# A nanobody against a ubiquitin-like protein

The target is a ubiquitin-like domain-containing protein from *Phaeomonas parva*.

Target sequence: MMAPSAGGAAGTTLANEMLDVALVPVAVSSSSLEPVKKKLPANLPVIRLKQMARRLFGIEVDQMVLSFRVDKASISEQLDDDDQTLRYFGVSDGGEIFVNEKE

Starting nanobody, numbered sequentially along the chain: QVQLQESGGGLVQPGGSLRLSCAASGDNFSKLDMGWYRQAPGHQRELVAVKESDGSTSYTESVKGRFTISRDNARKMVYLQMNSLKPEDTAVYYCNAIDWGDLTSNEPADDYWGQGTQVTVSS

Computed backbone of the complex, before any changes:
């Protein structure tokens, strides 16, 4: 099913499902960067997460690759459509989002 | 908490211009990441432009060079100047704000949406 739109409600903001995720920087071999836990709306578009992660980890948006894994036994999948939401990609509560650089 | 109200929509001919405004209420406007989205009938909502709290801007490809996002922190306003309008720009335009909280803590990100303003580009 296509991800639901985050359409405007008449005079009130509808509650969004919130996801506790870990943002895990990868391929920073000499860094002391730790994973960062955030509570994110499930309807958050990938591009908005990339913009925040740029400020957090210093990777430019056009060089950033995000991927998601439900648990350590799962195959990770790239969040490869900036206009789609975390829910669209099946990002779930308690999961990990890996933050990589393309090169 | 933040409430957002769009204005400035209307009917305009192809090639014309409109300026959308978004008034924000609440505290901490300067730390919000502001954006404009649009949704045409039968289509999913899409990001149009973002003005981050650190001043960074971005645009979807179809509006680059035609639309300009700006913000006025003192007045708690965000604007979208839309020039060279085309029929495919017809949509409801929504103002959006994200408060990320402290980026390095487990504070929830809060997002806020306006009710939308209709833009119709038709001859």
């Amino acid at each position: 099913m296509m991800a639901p739109s985050a359409g405007g409600a008449a005079g009130t903001t509808l509650a969004n499902e919130m996801l506790d995720v870990a943002l895990v920087p990868v391929a920073v071999s000499s860094s002391s960067l730790e994973p960062v836990k955030k509570k994110l709306p499930a309807n958050l578009p990938v591009i908005r997460l990339k913009q925040m992660a740029r400020r957090l980890f210093g990777i430019e948006v056009d060089q950033m690759v995000l991927s998601f894994r439900v648990d350590k036994a799962s195959i990770s999948e790239q969040l490869d459509d900036d206009d789609q939401t975390l829910r669209y990609f099946g990002v779930s509560d308690g999961g990990e989002i890996f933050v990589n650089e393309k090169e | 908490q933040v409430q957002l109200q769009e204005s400035g929509g209307g009917l305009v001919q192809p090639g014309g211009s409109l300026r959308l405004s978004c008034a924000a209420s609440g505290d901490n406007f300067s730390k919000l990441d502001m954006g404009w989205y649009r949704q045409a009938p039968g289509h999913q909502r899409e990001l149009v432009a973002v003005k981050e709290s650190d001043g960074s801007t971005s645009y979807t490809e179809s509006v680059k060079g035609r639309f300009t996002i700006s913000r006025d922190n003192a007045r708690k306003m965000v604007y979208l100047q839309m020039n060279s309008l085309k029929p495919e720009d017809t949509a409801v335009y929504y103002c959006n704000a994200i408060d990320w909280g402290d980026l390095t803590s487990n504070e929830p990100a809060d997002d806020y949406w306006g009710q939308g303003t209709q833009v119709t580009v038709s001859s």

Nothing here was measured in a laboratory: all structures and effects on binding are computed predictions.

## CDR3 and the target's strand and helix

What does p.Asp102Ser + p.Leu103Met do to the starting nanobody? Its Asp102 makes a backbone hydrogen bond with target Lys38, and Leu103 rests against target Met52. Predicted binding is greatly reduced, so the starting design remains the current lead. The nanobody shifts, with Ser102 bonding to target Arg48 instead and Met103 touching target Pro41 and Met52. Losing the link to Lys38 may matter, but neither substitution can be blamed alone.

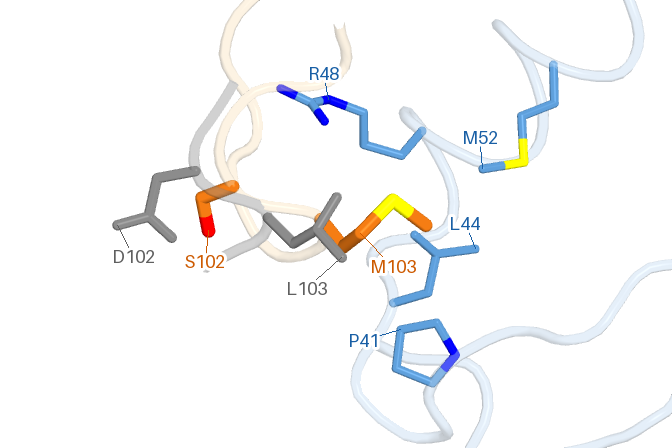
Both binders are overlaid for p.Asp102Ser + p.Leu103Met, with old side chains gray, new ones orange and target Pro41, Leu44, Arg48 and Met52 blue. These views use one predicted model apiece and draw its polar contacts as dashes; a bond that most other predictions lack is treated as absent in the text.

How does p.Ile98Gln fare, given that Ile98 lies against target Arg48? Predicted affinity rises, and this mutant becomes the current lead. Gln98 only grazes target Leu44 and Arg48, but the pose shifts: binder Asp33 gains a salt bridge to Arg48, Leu47 also meets that arginine, and Leu103 reaches target Leu56. The benefit probably comes from this resettling more than from the glutamine's own contacts.

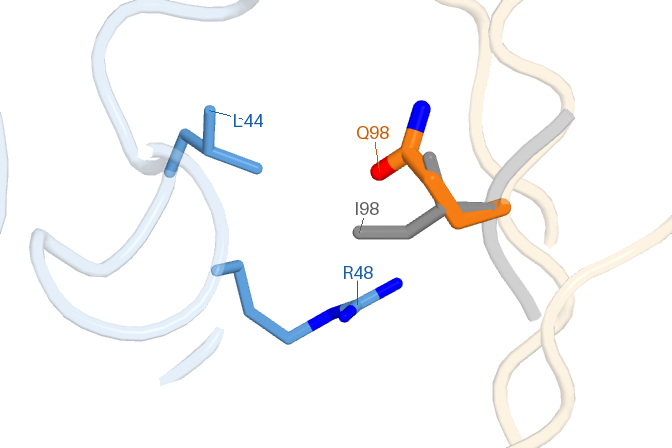
The p.Ile98Gln site is shown with target Leu44 and Arg48.

What follows from p.Pro108Gly, where the proline leans on target Lys39? The mutant ranks lower and is dropped. Glycine keeps only a faint contact with the lysine. Removing the ring takes away nonpolar surface and probably loosens the loop beside the target's strand.

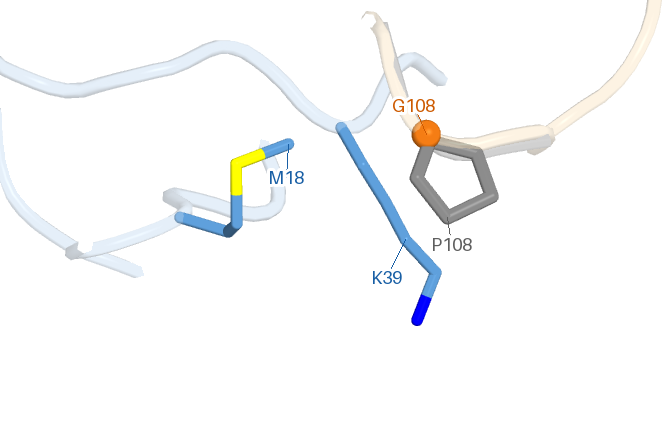
Target Met18 and Lys39 accompany p.Pro108Gly.

What about p.Asn106Leu + p.Ala109Ile? Asn106 brushes target Lys37 and Lys39, while Ala109 touches target Leu40 and shares a backbone-to-backbone hydrogen bond with Lys39. The pair is predicted to weaken binding and is not kept. The nanobody adopts a different pose, placing Leu106 on target Pro45 and Ile109 on target Gln51. These new contacts apparently fail to repay the lost pairing with the strand.

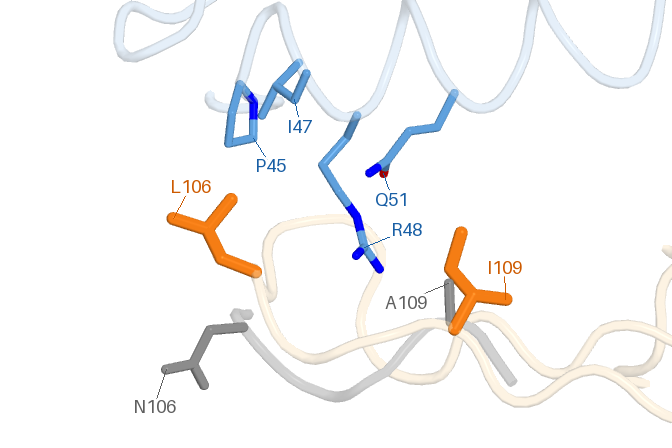
An overlay of the binders shows p.Asn106Leu + p.Ala109Ile near target Pro45, Ile47, Arg48 and Gln51.

How does the interface respond to p.Trp100Val + p.Thr104Ile? Trp100 sits against target Leu44, Arg48 and Met52 and makes a backbone hydrogen bond with target Lys38; Thr104 skims target Val36 and Leu56. Predicted affinity falls sharply, and the current lead stays. No reliable pose emerges. Valine may be too small to cover the patch under the tryptophan, although Ile104 could share responsibility.

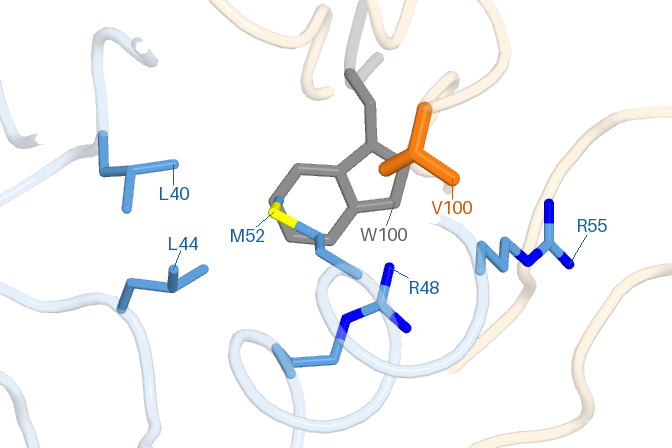
The p.Trp100Val substitution appears with target Leu40, Leu44, Arg48, Met52 and Arg55.

What happens with p.Ser105Gly + p.Pro108Val? Ser105 has a backbone hydrogen bond with target Lys38, and Pro108 contacts target Lys39. This mutant ranks far lower and is discarded. The model cannot place it with confidence. Adding a glycine while removing a proline could leave the loop too flexible, though their separate effects are unknown.

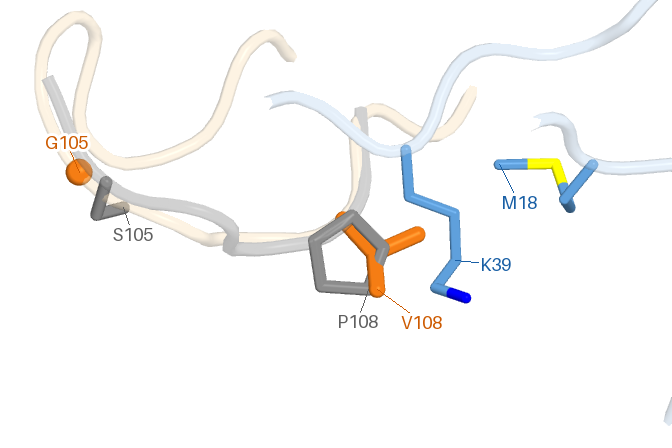
Target Met18 and Lys39 are drawn with p.Ser105Gly + p.Pro108Val.

What is the effect of p.Leu103Trp, at a leucine nestled against target Met52 and Leu56? It is predicted to be severely damaging and is set aside. With no dependable pose there are no new contacts to inspect, but the indole ring is plausibly too bulky for this spot on the helix.

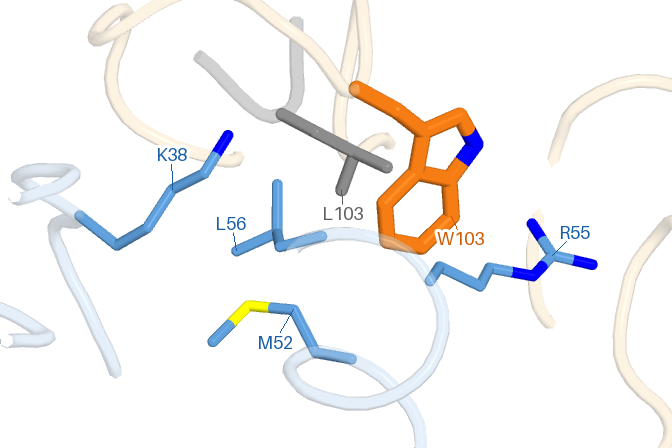
The p.Leu103Trp substitution is shown among target Lys38, Met52, Arg55 and Leu56.

Does p.Asn106Ala matter, when the asparagine lightly touches target Lys37 and Lys39? Predicted binding is essentially unchanged, and the current lead keeps Asn106. Alanine makes similarly faint contacts with target Lys37, Lys38 and Lys39, suggesting that the amide contributes little.

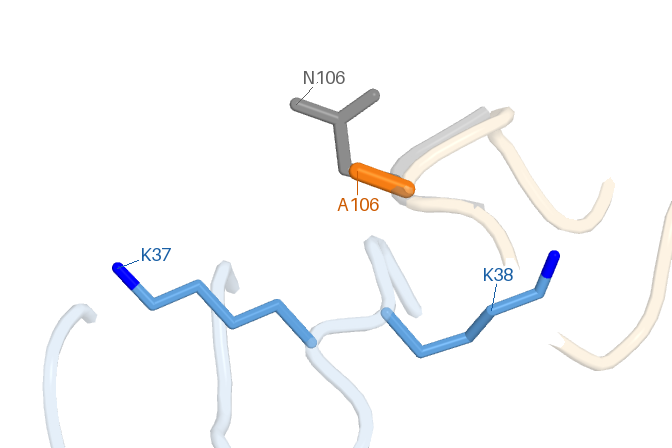
Target Lys37 and Lys38 lie beside p.Asn106Ala.

## Around target Arg48 and Gln51

What does p.Gln98Asp do where the glutamine grazes target Leu44 and Arg48? Predicted binding is strongly reduced, so Gln98 stays. Asp98 does form a salt bridge with Arg48, but the pose shifts and binder Glu107 loses its backbone hydrogen bond with target Lys38. The ion pair may not cover the cost of that loss and of stripping water from a charged group.

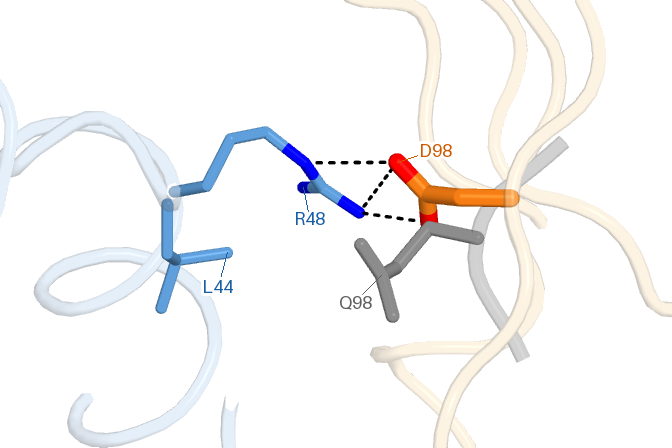
The p.Gln98Asp site is pictured with target Leu44 and Arg48.

And p.Val50Thr, in CDR2, where the valine presses against target Arg48? It is predicted to be advantageous and joins Gln98 in the current lead. Threonine has nearly the shape of valine and keeps that contact, while adding a hydrogen bond to target Gln51, a likely source of the gain. Binder Asp33 and Tyr37 gain hydrogen bonds with Arg48, and Leu47 meets target Pro45. The improvement comes despite lost salt bridges from Asp33 to Arg48 and from binder Glu52 to target Arg54 and Arg55.

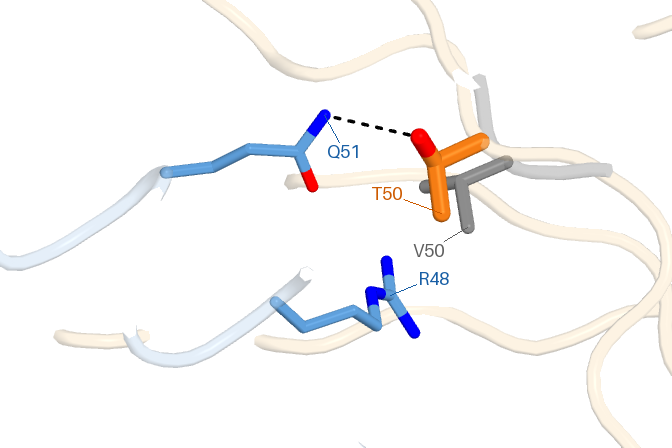
Target Arg48 and Gln51 are shown with p.Val50Thr.

## Around target Leu44

What comes of p.Asp111Met, at a CDR3 residue with no steady target contact? The mutant ranks lower and is not adopted. Met111 reaches target Pro41, Asn43 and Leu44, and binder Met34 and Trp100 gain contacts with target Arg48. However, binder Tyr37 and Leu47 lose their hold on that arginine, and Ser56 loses a hydrogen bond to target Gln51. The losses seem to outweigh the gains.

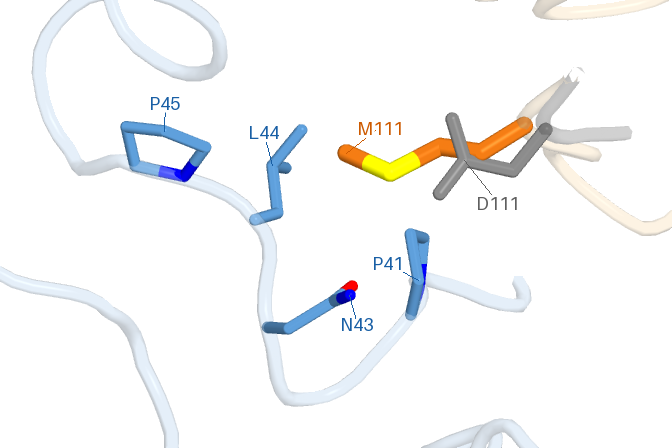
Superimposed binders show p.Asp111Met with target Pro41, Asn43, Leu44 and Pro45.

How does p.Trp100Phe compare, with the tryptophan now covering target Leu40, Leu44 and Met52? It is predicted to be tolerated, with no clear gain, so Trp100 stays. Phenylalanine covers the same residues, suggesting that a smaller aromatic ring suffices. Binder positions 100, 102 and 107 gain backbone hydrogen bonds with target Lys38, while contacts with target Lys37, Arg48 and Gln51 are lost elsewhere.

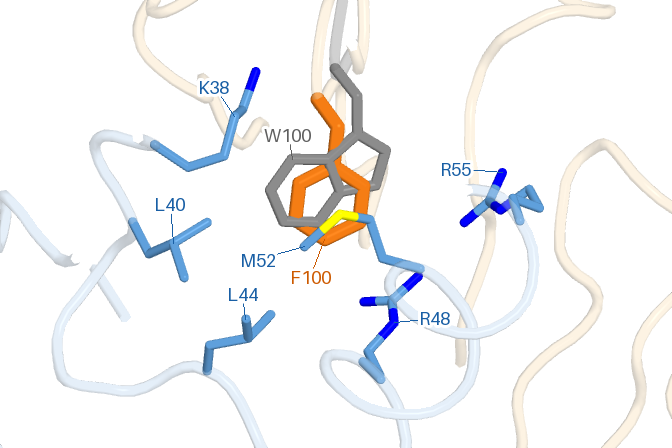
The p.Trp100Phe substitution is surrounded by target Lys38, Leu40, Leu44, Arg48, Met52 and Arg55.

What if p.Gln98Ile + p.Asp111Met are made together? In the current lead, Gln98 lies against target Arg48, and Asp111 has no lasting partner. Predicted binding is improved, and this mutant takes over, retaining Thr50. In a shifted pose, Ile98 keeps the Arg48 contact and Met111 settles on target Asn43, Leu44 and Pro45. Binder Gln44 bonds to target Gln84, Thr50 lies closer against target Gln51, and Leu47 trades target Pro45 and Arg48 for Ile47, while Tyr37 loses its bond to Arg48. Met111 ranked lower alongside Gln98, and Ile98 was outranked before Thr50 and Met111 arrived, so these positions appear to depend on their surroundings.

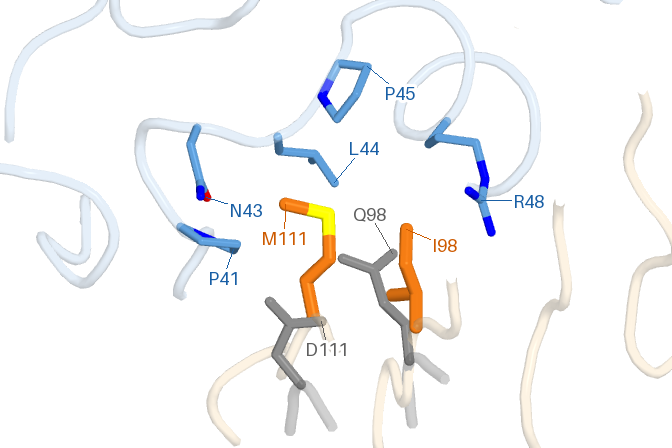
Target Pro41, Asn43, Leu44, Pro45 and Arg48 frame p.Gln98Ile + p.Asp111Met.

## Target Arg54, Arg55 and Lys38

What results from p.Asp33Glu + p.Ser58Ala? Asp33, in CDR1, has a salt bridge with target Arg55 and a backbone hydrogen bond with target Arg48; Ser58, in CDR2, hydrogen-bonds to target Gln51. Predicted affinity falls, and the pair is left behind. Glu33 preserves both interactions, whereas Ala58 hardly reaches Gln51. The missing hydroxyl is a plausible cause, though neither substitution was tested alone.

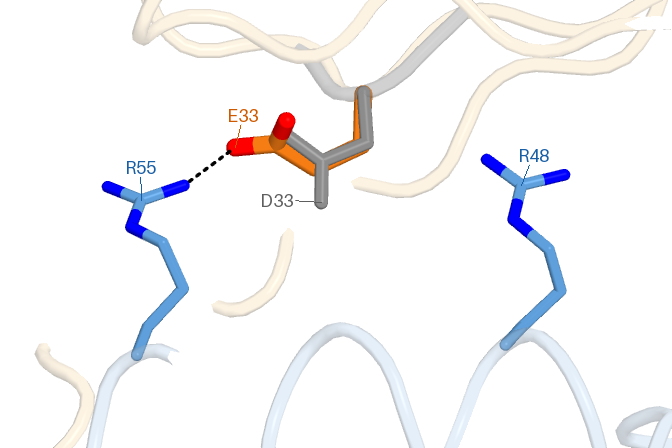
The p.Asp33Glu substitution is drawn with target Arg48 and Arg55.

Where does p.Asp54Glu + p.Leu103Ile leave the design? Asp54 forms a salt bridge with target Arg54, and Leu103 contacts target Met52 and Leu56. The mutant ranks about level with the current lead, which is retained. Glu54 gives up the salt bridge and rests against target Arg55, while Ile103 touches Met52, Arg55 and Leu56. Either both substitutions are mild or their effects cancel.

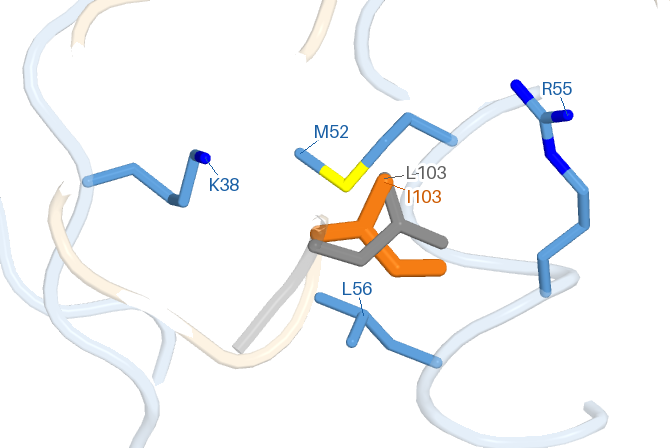
Target Lys38, Met52, Arg55 and Leu56 appear around p.Leu103Ile.

What does p.Asp102Glu change, where the aspartate has a backbone hydrogen bond with target Lys38? Predicted binding holds steady, and Asp102 is kept. Glutamate makes the same bond and carries the same charge, so the extra length probably matters little.

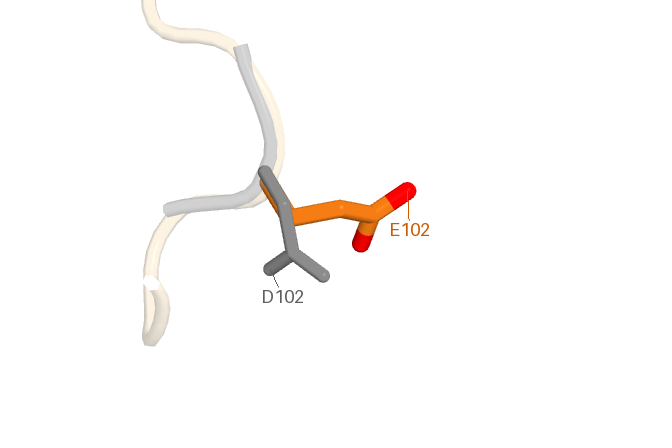
The p.Asp102Glu site is shown alone, as no target residue is near enough to draw.

## What the target wants

The best design carries p.Val50Thr + p.Asp111Met, with position 98 back to isoleucine. It ranks far higher than the starting nanobody, and its interface is predicted with confidence.

Final sequence: QVQLQESGGGLVQPGGSLRLSCAASGDNFSKLDMGWYRQAPGHQRELVATKESDGSTSYTESVKGRFTISRDNARKMVYLQMNSLKPEDTAVYYCNAIDWGDLTSNEPADMYWGQGTQVTVSS

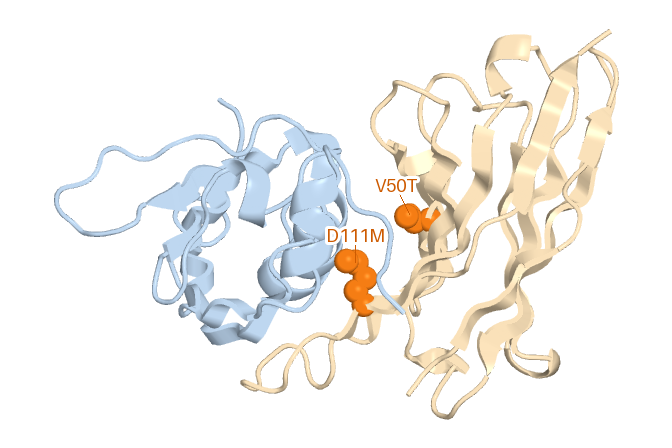
The whole final complex shows the target in pale blue, the binder in pale orange and side chains that differ from the start as orange spheres.

The predictions favor a CDR3 that follows the target's strand, making backbone hydrogen bonds with Lys38 and Lys39, with proline at binder position 108 and alanine retained at 109. They favor an aromatic ring at 100, tryptophan or phenylalanine, over target Leu40, Leu44 and Met52, and a medium aliphatic side chain at 103 against target Met52 and Leu56. Methionine at 111 suits the target loop from Asn43 to Pro45 when paired with Ile98.

Along the target's helix, the favored design offers hydroxyls at binder positions 50 and 58 to Gln51, and acidic residues at 33, 52 and 54 to Arg54 and Arg55, although not every salt bridge appears essential. Binder positions 102 and 106 tolerate glutamate and alanine, respectively.

The predictions argue against aspartate at 98, tryptophan at 103, glycine at 108, and combinations that remove the aromatic ring at 100 or pull CDR3 off the strand. Above all, they favor new contacts that leave the rest of the interface well seated.